Scientist: The target is a GPW/gp25 family protein from Jatrophihabitans sp., possibly a single domain of it: EDLDRSIRMVLLTAPGERLMRPDFGCRIWDLLFEPVTGNLLGLIAEAVRDSLARWEPRIVVDDVQPVIDADDAALIRITISYRVRVTNDRRNLVYPFYVIPHEPEV

The starting binder is a nanobody, numbered sequentially along its chain: QVKLQESGGGLVQPGESLTLSCAVSVRLSNFNVVGWYRQAPGKQREMVASINIVDKEVYLDSVKGRFTVSRDNTKNTVKLQMNSLKPEDTAIYYCNAEKVLRTGLDEYWGQGTQVTVSS

Co-folded model of the target and the binder:
Amino acid sequence: EDLDRSIRMVLLTAPGERLMRPDFGCRIWDLLFEPVTGNLLGLIAEAVRDSLARWEPRIVVDDVQPVIDADDAALIRITISYRVRVTNDRRNLVYPFYVIPHEPEV
Amino acid sequence: QVKLQESGGGLVQPGESLTLSCAVSVRLSNFNVVGWYRQAPGKQREMVASINIVDKEVYLDSVKGRFTVSRDNTKNTVKLQMNSLKPEDTAIYYCNAEKVLRTGLDEYWGQGTQVTVSS
């Protein structure tokens, strides 16, 4: 429970938002305006893995699977599978990440 | 080719100290997390201590206050200072390193070093 809250806090924080810890957070917010492609999904997974390895040391991230929502092309559901280091308990959570698609009309 | 080589294990009496050392064949900055696991006969391997690239440390509850993990990026070594050793600390201790990848995690393991605390 405290881990779930901590993970969500890392992901919802952009680096620079915390004055005392300006490097805390996740760089997925740099990706808000990127086209929704397989490459974007890879960059999201990489940013999530890096930020959690840095800022949530109590877990091992086993998998990060971002998936474009079937009904909302601007919604990327990020499924994070992880283990608690000291107990080896396996858990997961889903983090919704909304991007801002930019589609030229002409 | 990443190689991890442990040293410093041995036979000690309860209450004594040991320092384990792990020599790493590449720069430690290549890894997101380095640390130590142990496995006693008939038991599952368990995490003992880890330290990440921002120097955050995690410890198994039963070793907190007695063990200290550290790394030296200049010497490419990871150390485990083990104080107040108990018979239940008897195990093979393995050095471990993790590298975060875009699509997963690479784990690297040493061969292990035996620590035996007489009962």
């Amino acid at each position: 429970e405290d881990l779930d809250r901590s993970i969500r806090m890392v992901l919802l924080t952009a680096p620079g938002e915390r004055l005392m810890r300006p490097d805390f957070g996740c760089r997925i917010w740099d990706l808000l305006f990127e086209p929704v492609t397989g490459n974007l999904l890879g960059l999201i997974a990489e940013a999530v893995r890096d930020s959690l390895a840095r800022w949530e040391p109590r877990i091992v991230v086993d998998d990060v699977q971002p998936v474009i929502d079937a009904d909302d092309a601007a919604l990327i559901r990020i499924t994070i599978s992880y283990r608690v280091r000291v107990t080896n308990d396996r858990r997961n959570l889903v983090y919704p990440f909304y991007v801002i698609p930019h589609e030229p009309e002409v | 080719q990443v190689k991890l080589q442990e040293s410093g294990g041995g036979l000690v009496q309860p209450g004594e100290s040991l320092t384990l050392s792990c020599a790493v064949s590449v720069r430690l900055s290549n890894f997101n997390v380095v640390g130590w696991y142990r496995q006693a006969p008939g038991k599952q391997r368990e995490m003992v201590a880890s330290i990440n690239i921002v120097d955050k440390e995690v410890y198994l509850d039963s070793v907190k206050g007695r063990f200290t993990v550290s790394r030296d990026n200049t010497k490419n070594t990871v150390k485990l200072q083990m104080n107040s050793l108990k018979p239940e600390d008897t195990a093979i201790y393995y050095c471990n390193a993790e590298k975060v990848l875009r699509t997963g995690l690479d784990e690297y393991w040493g061969q292990g070093t035996q620590v035996t605390v007489s009962s």

Where do they meet?

Colleague: The nanobody's CDR2 lies against target residues A53, R54, W55, P57 and R58, where a helix runs into a loop. CDR3 reaches back along that helix to R49 and E46, and binder E98 forms a salt bridge with target R85. All structures and binding effects here are computed, not measured. Each candidate is compared with the reference, the best design so far.

Scientist: What does V to F at position 33 do? This CDR1 valine rests against target R85.

Colleague: Predicted affinity is about the same, so the reference stays. The ring keeps R85 and also reaches target A53 and P57, while a backbone hydrogen bond to target R49 shifts from binder T103 to R102. The extra packing brings no evident gain here.

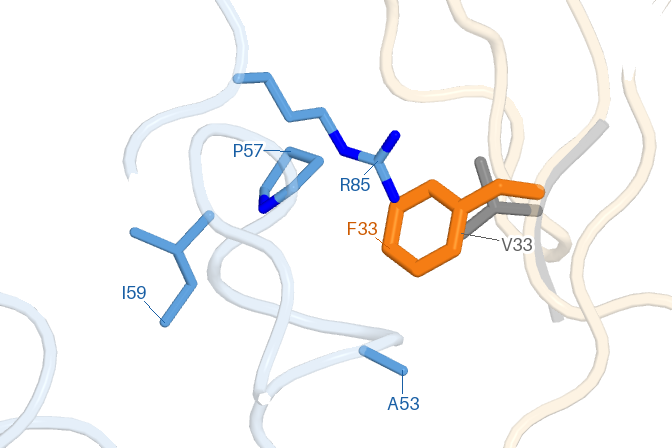
V to F at position 33 beside target A53, P57 and R85, with the old side chain gray, the new one orange and target residues blue. Dashes in these pictures mark polar contacts in a single prediction; the text goes by what most predictions agree on, which may be fewer bonds.

Scientist: Take R to L at position 102 with T to S at 103, both in CDR3. R102 hydrogen-bonds to target N39 and lies against G42 and E46; T103 makes that backbone bond to R49.

Colleague: Predicted affinity falls sharply, and no reliable binding pose emerges. Leucine cannot replace arginine's side-chain hydrogen bonds, and serine may loosen the loop, but either change could be responsible.

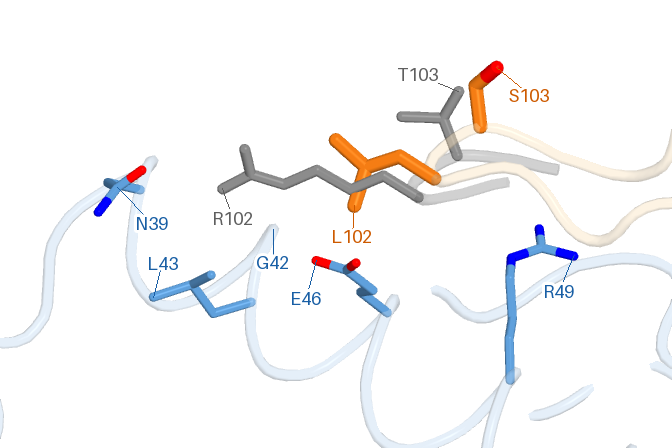
R to L at 102 and T to S at 103, near target N39, E46 and R49.

Scientist: And V to R at position 100 with G to Q at 104? The valine packs against target R49, which the glycine only grazes.

Colleague: This is expected to be a much weaker binder, with no dependable placement on the target. A long, positive side chain may fit poorly beside R49, or the loop may need glycine's flexibility.

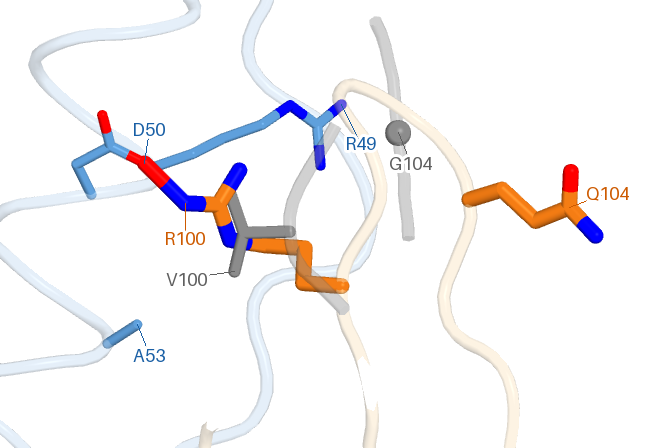
V to R at 100 and G to Q at 104, near target R49, D50 and A53.

Scientist: What about Y to R at position 59, where the CDR2 tyrosine just brushes target V86?

Colleague: The change is computed to be neutral and is not kept. Arginine brushes V86 just as lightly, so the position probably lies too far out to matter much.

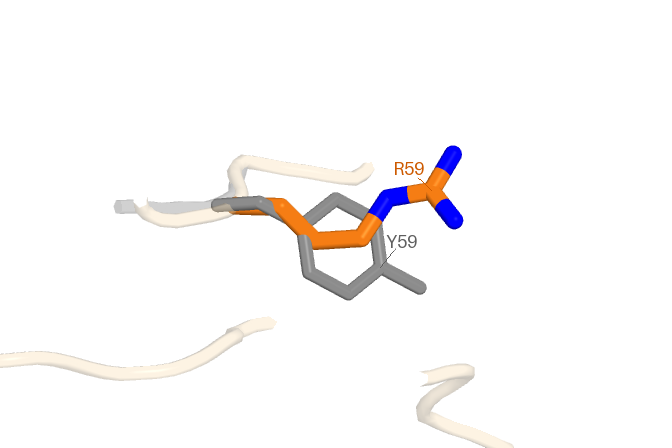
Y to R at position 59, with no target residue close enough to draw.

Scientist: Binder K56 lies against target W55 and P57, close to the like charge of R21. How does K to W at position 56 fare?

Colleague: Predicted affinity hardly moves, and lysine stays. Tryptophan removes the charge pairing and packs against all of those residues, which suggests the repulsion costs little.

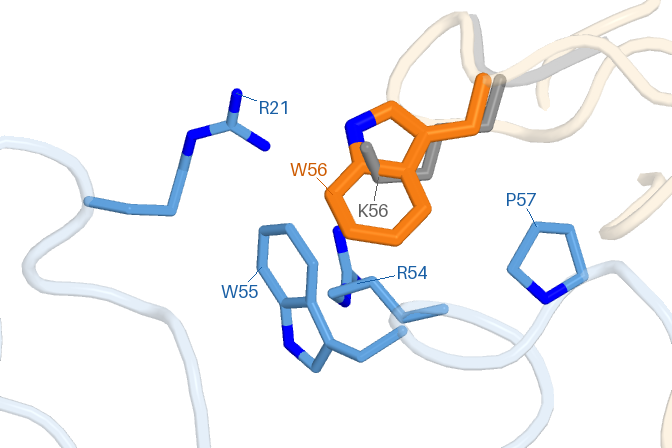
K to W at position 56, beside target R21, W55 and P57.

Scientist: Consider V to T at position 54 with G to W at 104. Binder V54 nestles against target R54 and W55, and G104 skims R49.

Colleague: The pair is computed to be strongly unfavorable, and the model cannot settle on a pose. Threonine puts a hydroxyl into a largely nonpolar contact, while tryptophan adds great bulk to the loop. Their effects cannot be separated.

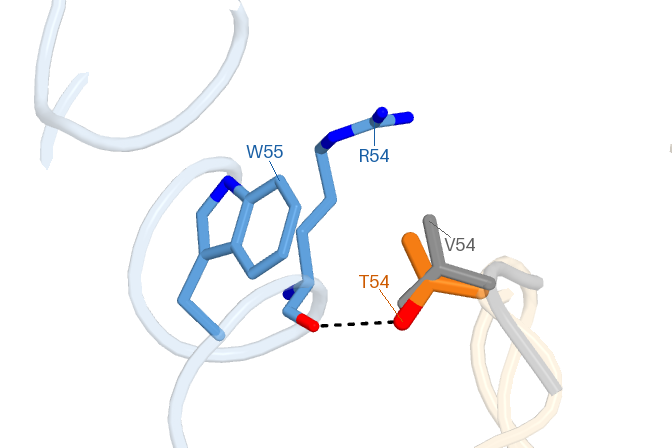
V to T at position 54, beside target R54 and W55.

Scientist: What of V to E at position 33 with V to W at 58? The first valine touches target R85, the second P57 and R58.

Colleague: Predicted affinity falls a long way, leaving no trustworthy pose. Glutamate might seem suited to R85, but it could end up partly buried without a good partner, or tryptophan could crowd P57 and R58.

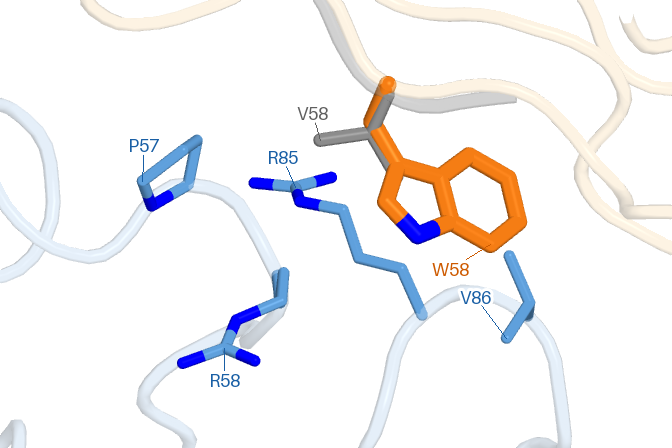
V to W at position 58, laid onto the reference's pose, with target P57, R58, R85 and V86.

Scientist: And L to R at position 105? This CDR3 leucine makes only glancing contact with target V60.

Colleague: It is expected to bind about as well as the reference, which stands. Arginine packs more fully against V60 but brings its charge near target R83, and those effects may cancel.

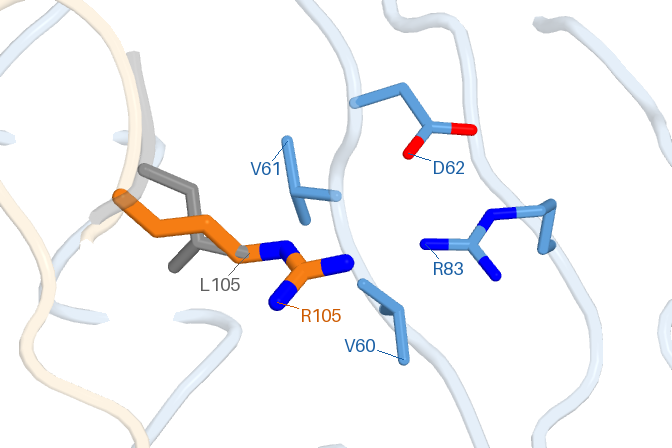
L to R at position 105, near target V60, D62 and R83.

Scientist: Suppose N to Q at position 52 comes with T to I at 103. Binder N52 hydrogen-bonds to the backbone of target A53 and R54, and T103 to R49.

Colleague: A far weaker binder is expected, and its pose is unresolved. Bonds to a backbone need precise reach, so glutamine's extra carbon could spoil them, though the isoleucine may also be at fault.

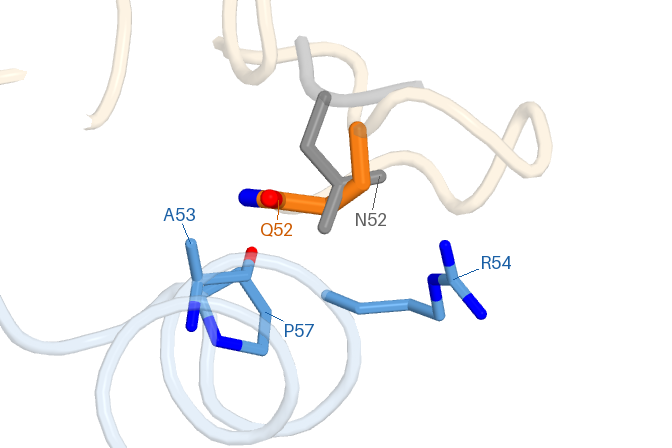
N to Q at position 52, beside target A53, R54 and P57.

Scientist: What happens with L to T at position 101, where the CDR3 leucine has scant contact with target R49?

Colleague: Predicted affinity rises, and this candidate becomes the reference. Threonine touches R49 just as little, so the contacts do not explain the gain. A smaller, polar residue may suit the loop's shape or its exposure to water.

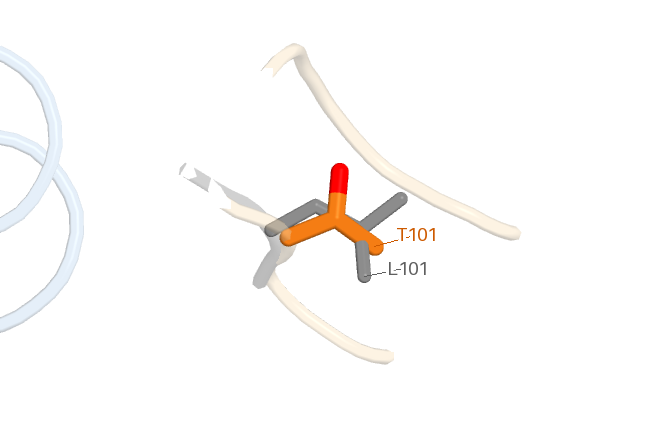
L to T at position 101, with no target residue near enough to be shown.

Scientist: With T101 in place, how about V to Y at position 54, the valine against target R54 and W55?

Colleague: That is computed to be highly unfavorable, with no credible pose. As the only change, tyrosine accounts for the loss. Its long ring and hydroxyl probably do not fit the space that valine occupies.

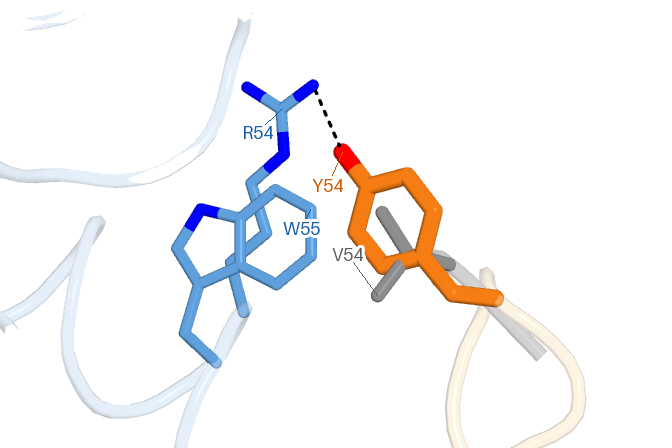
V to Y at position 54, beside target R54 and W55.

Scientist: What about R to W at position 102 with T to D at 103? In this reference, R102 lies against target E46 and forms a salt bridge with it, while T103 keeps its backbone bond to R49.

Colleague: Predicted affinity falls steeply, and the binder finds no clear position. Tryptophan gives up the charge pairing, and aspartate may disturb the loop despite the positive R49 nearby. Neither is tested alone.

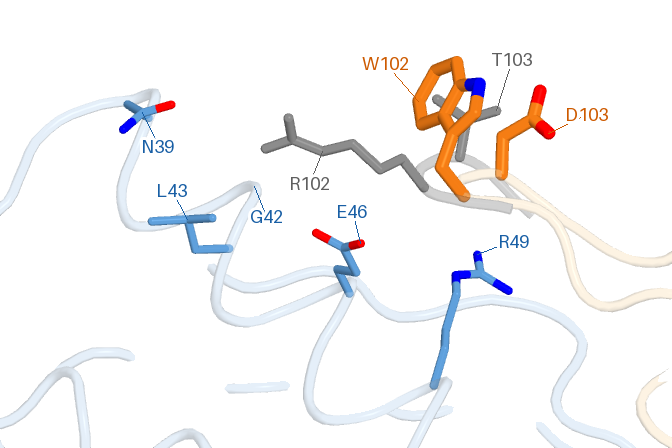
R to W at 102 and T to D at 103, near target N39, E46 and R49.

Scientist: And S to R at position 50 with T to P at 103? The CDR2 serine only grazes target R85, and the threonine bonds to R49.

Colleague: This candidate is expected to be much weaker, and no pose can be trusted. Arginine would bring bulk and like charge toward R85. Proline restricts the backbone and lacks an amide hydrogen, which could upset the loop's hydrogen bonding.

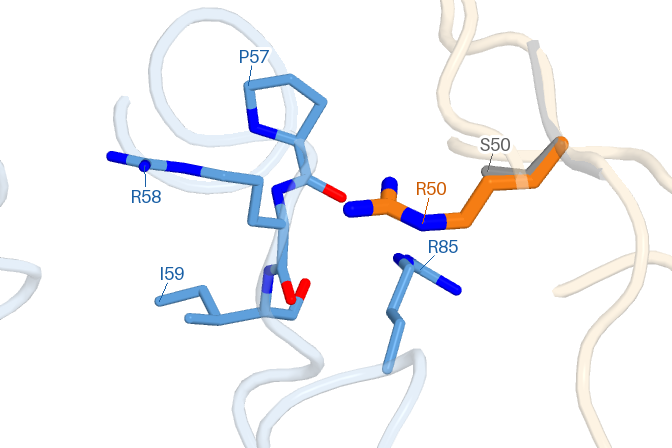
S to R at position 50, laid onto the reference's pose, with target P57, R58 and R85.

Scientist: How does V to N at position 100 do, given that the valine packs against target R49?

Colleague: It is computed to be favorable, so N100 joins T101 in the reference. Asparagine keeps the packing and adds a hydrogen bond to R49's backbone. Binder G104 also gains a backbone bond to R49, although R102 no longer packs against E46. A short polar side chain seems to secure the loop on the helix.

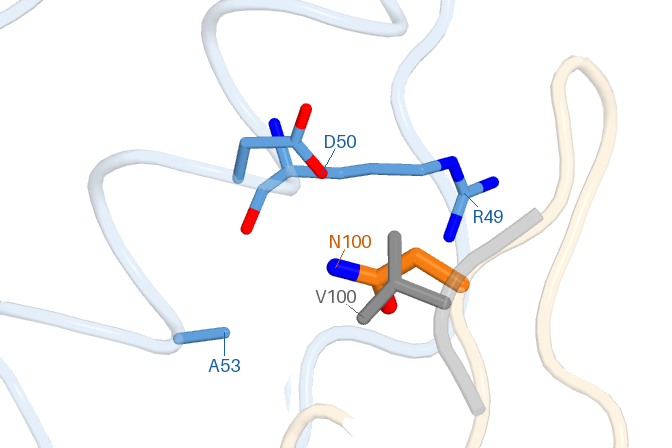
V to N at position 100, beside target R49, D50 and A53.

Scientist: Take V to F at position 33 together with V to I at 54. The former valine touches target R85, the latter R54 and W55.

Colleague: A stronger binder is expected, and both changes enter the reference. F33 spans target A53, P57 and R85, while I54 keeps valine's partners, perhaps filling the space better without tyrosine's bulk. F33 alone was neutral, which hints at I54 or the combination, but that was on an earlier design, so the credit remains uncertain.

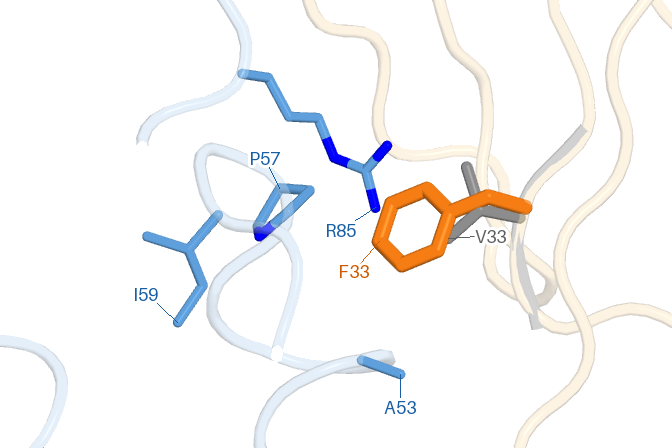
V to F at position 33, beside target A53, P57 and R85.

Scientist: What about I to E at position 53 with N to R at 100? Binder I53 packs against target R54. N100 lies against R49, bonds to its backbone and now hydrogen-bonds to D50 too.

Colleague: Predicted affinity falls substantially, so the reference holds. Binder E53 forms a salt bridge with target R54, and R100 forms one with D50. However, asparagine's hydrogen bonds disappear, as do G104's bond to R49 and binder N32's packing on A53. The new charge pairs apparently cannot repay the lost fit, though the blame cannot be divided.

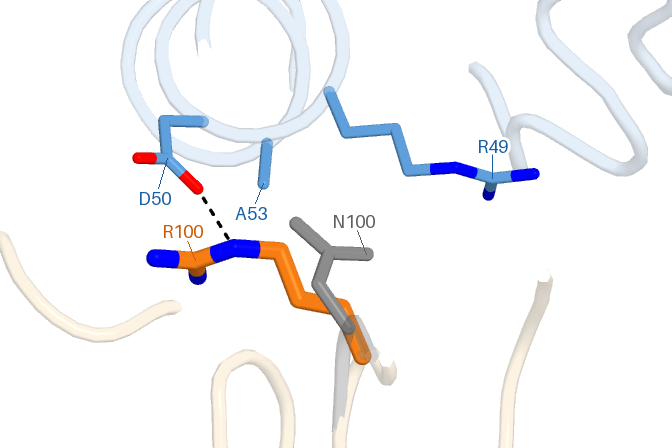
N to R at position 100, beside target R49, D50 and A53.

Scientist: Which design comes out best overall?

Colleague: The one carrying F33, I54, N100 and T101: QVKLQESGGGLVQPGESLTLSCAVSVRLSNFNFVGWYRQAPGKQREMVASINIIDKEVYLDSVKGRFTVSRDNTKNTVKLQMNSLKPEDTAIYYCNAEKNTRTGLDEYWGQGTQVTVSS

It is expected to be a far stronger binder than the start, and its modelled interface is moderately confident.

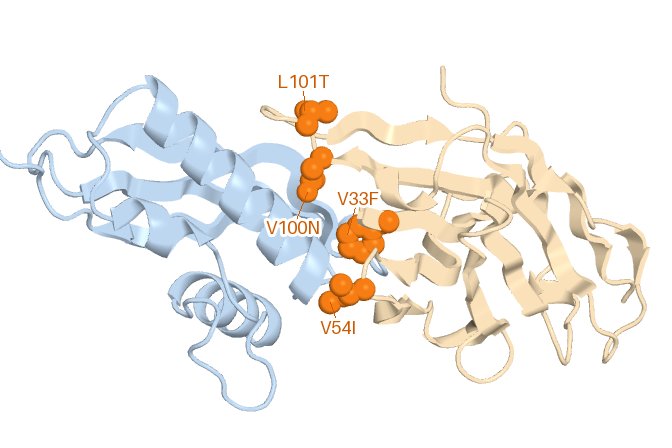
The final complex, target pale blue and binder pale orange, with side chains that differ from the start as orange spheres.

Scientist: So what does this target want from a binder?

Colleague: The predictions favor short polar groups along its helix: binder N52 against the backbone of A53 and R54, and N100 against R49 and D50, supported by backbone bonds from T103 and G104. They favor compact nonpolar side chains at binder 53, 54 and 58, covering target R54 through R58, and accept phenylalanine at 33. Acidic E98 and E107 pair with target R85 and R83. Threonine beats leucine at binder 101, while 56, 59 and 105 tolerate the changes tried.

The clearest thing to avoid is tyrosine at binder 54. Arginine at 100 and replacements of R102, T103 or G104 also look risky, though they only appear in paired changes. Throughout, the predictions favor close fit and backbone hydrogen bonds over added bulk or charge.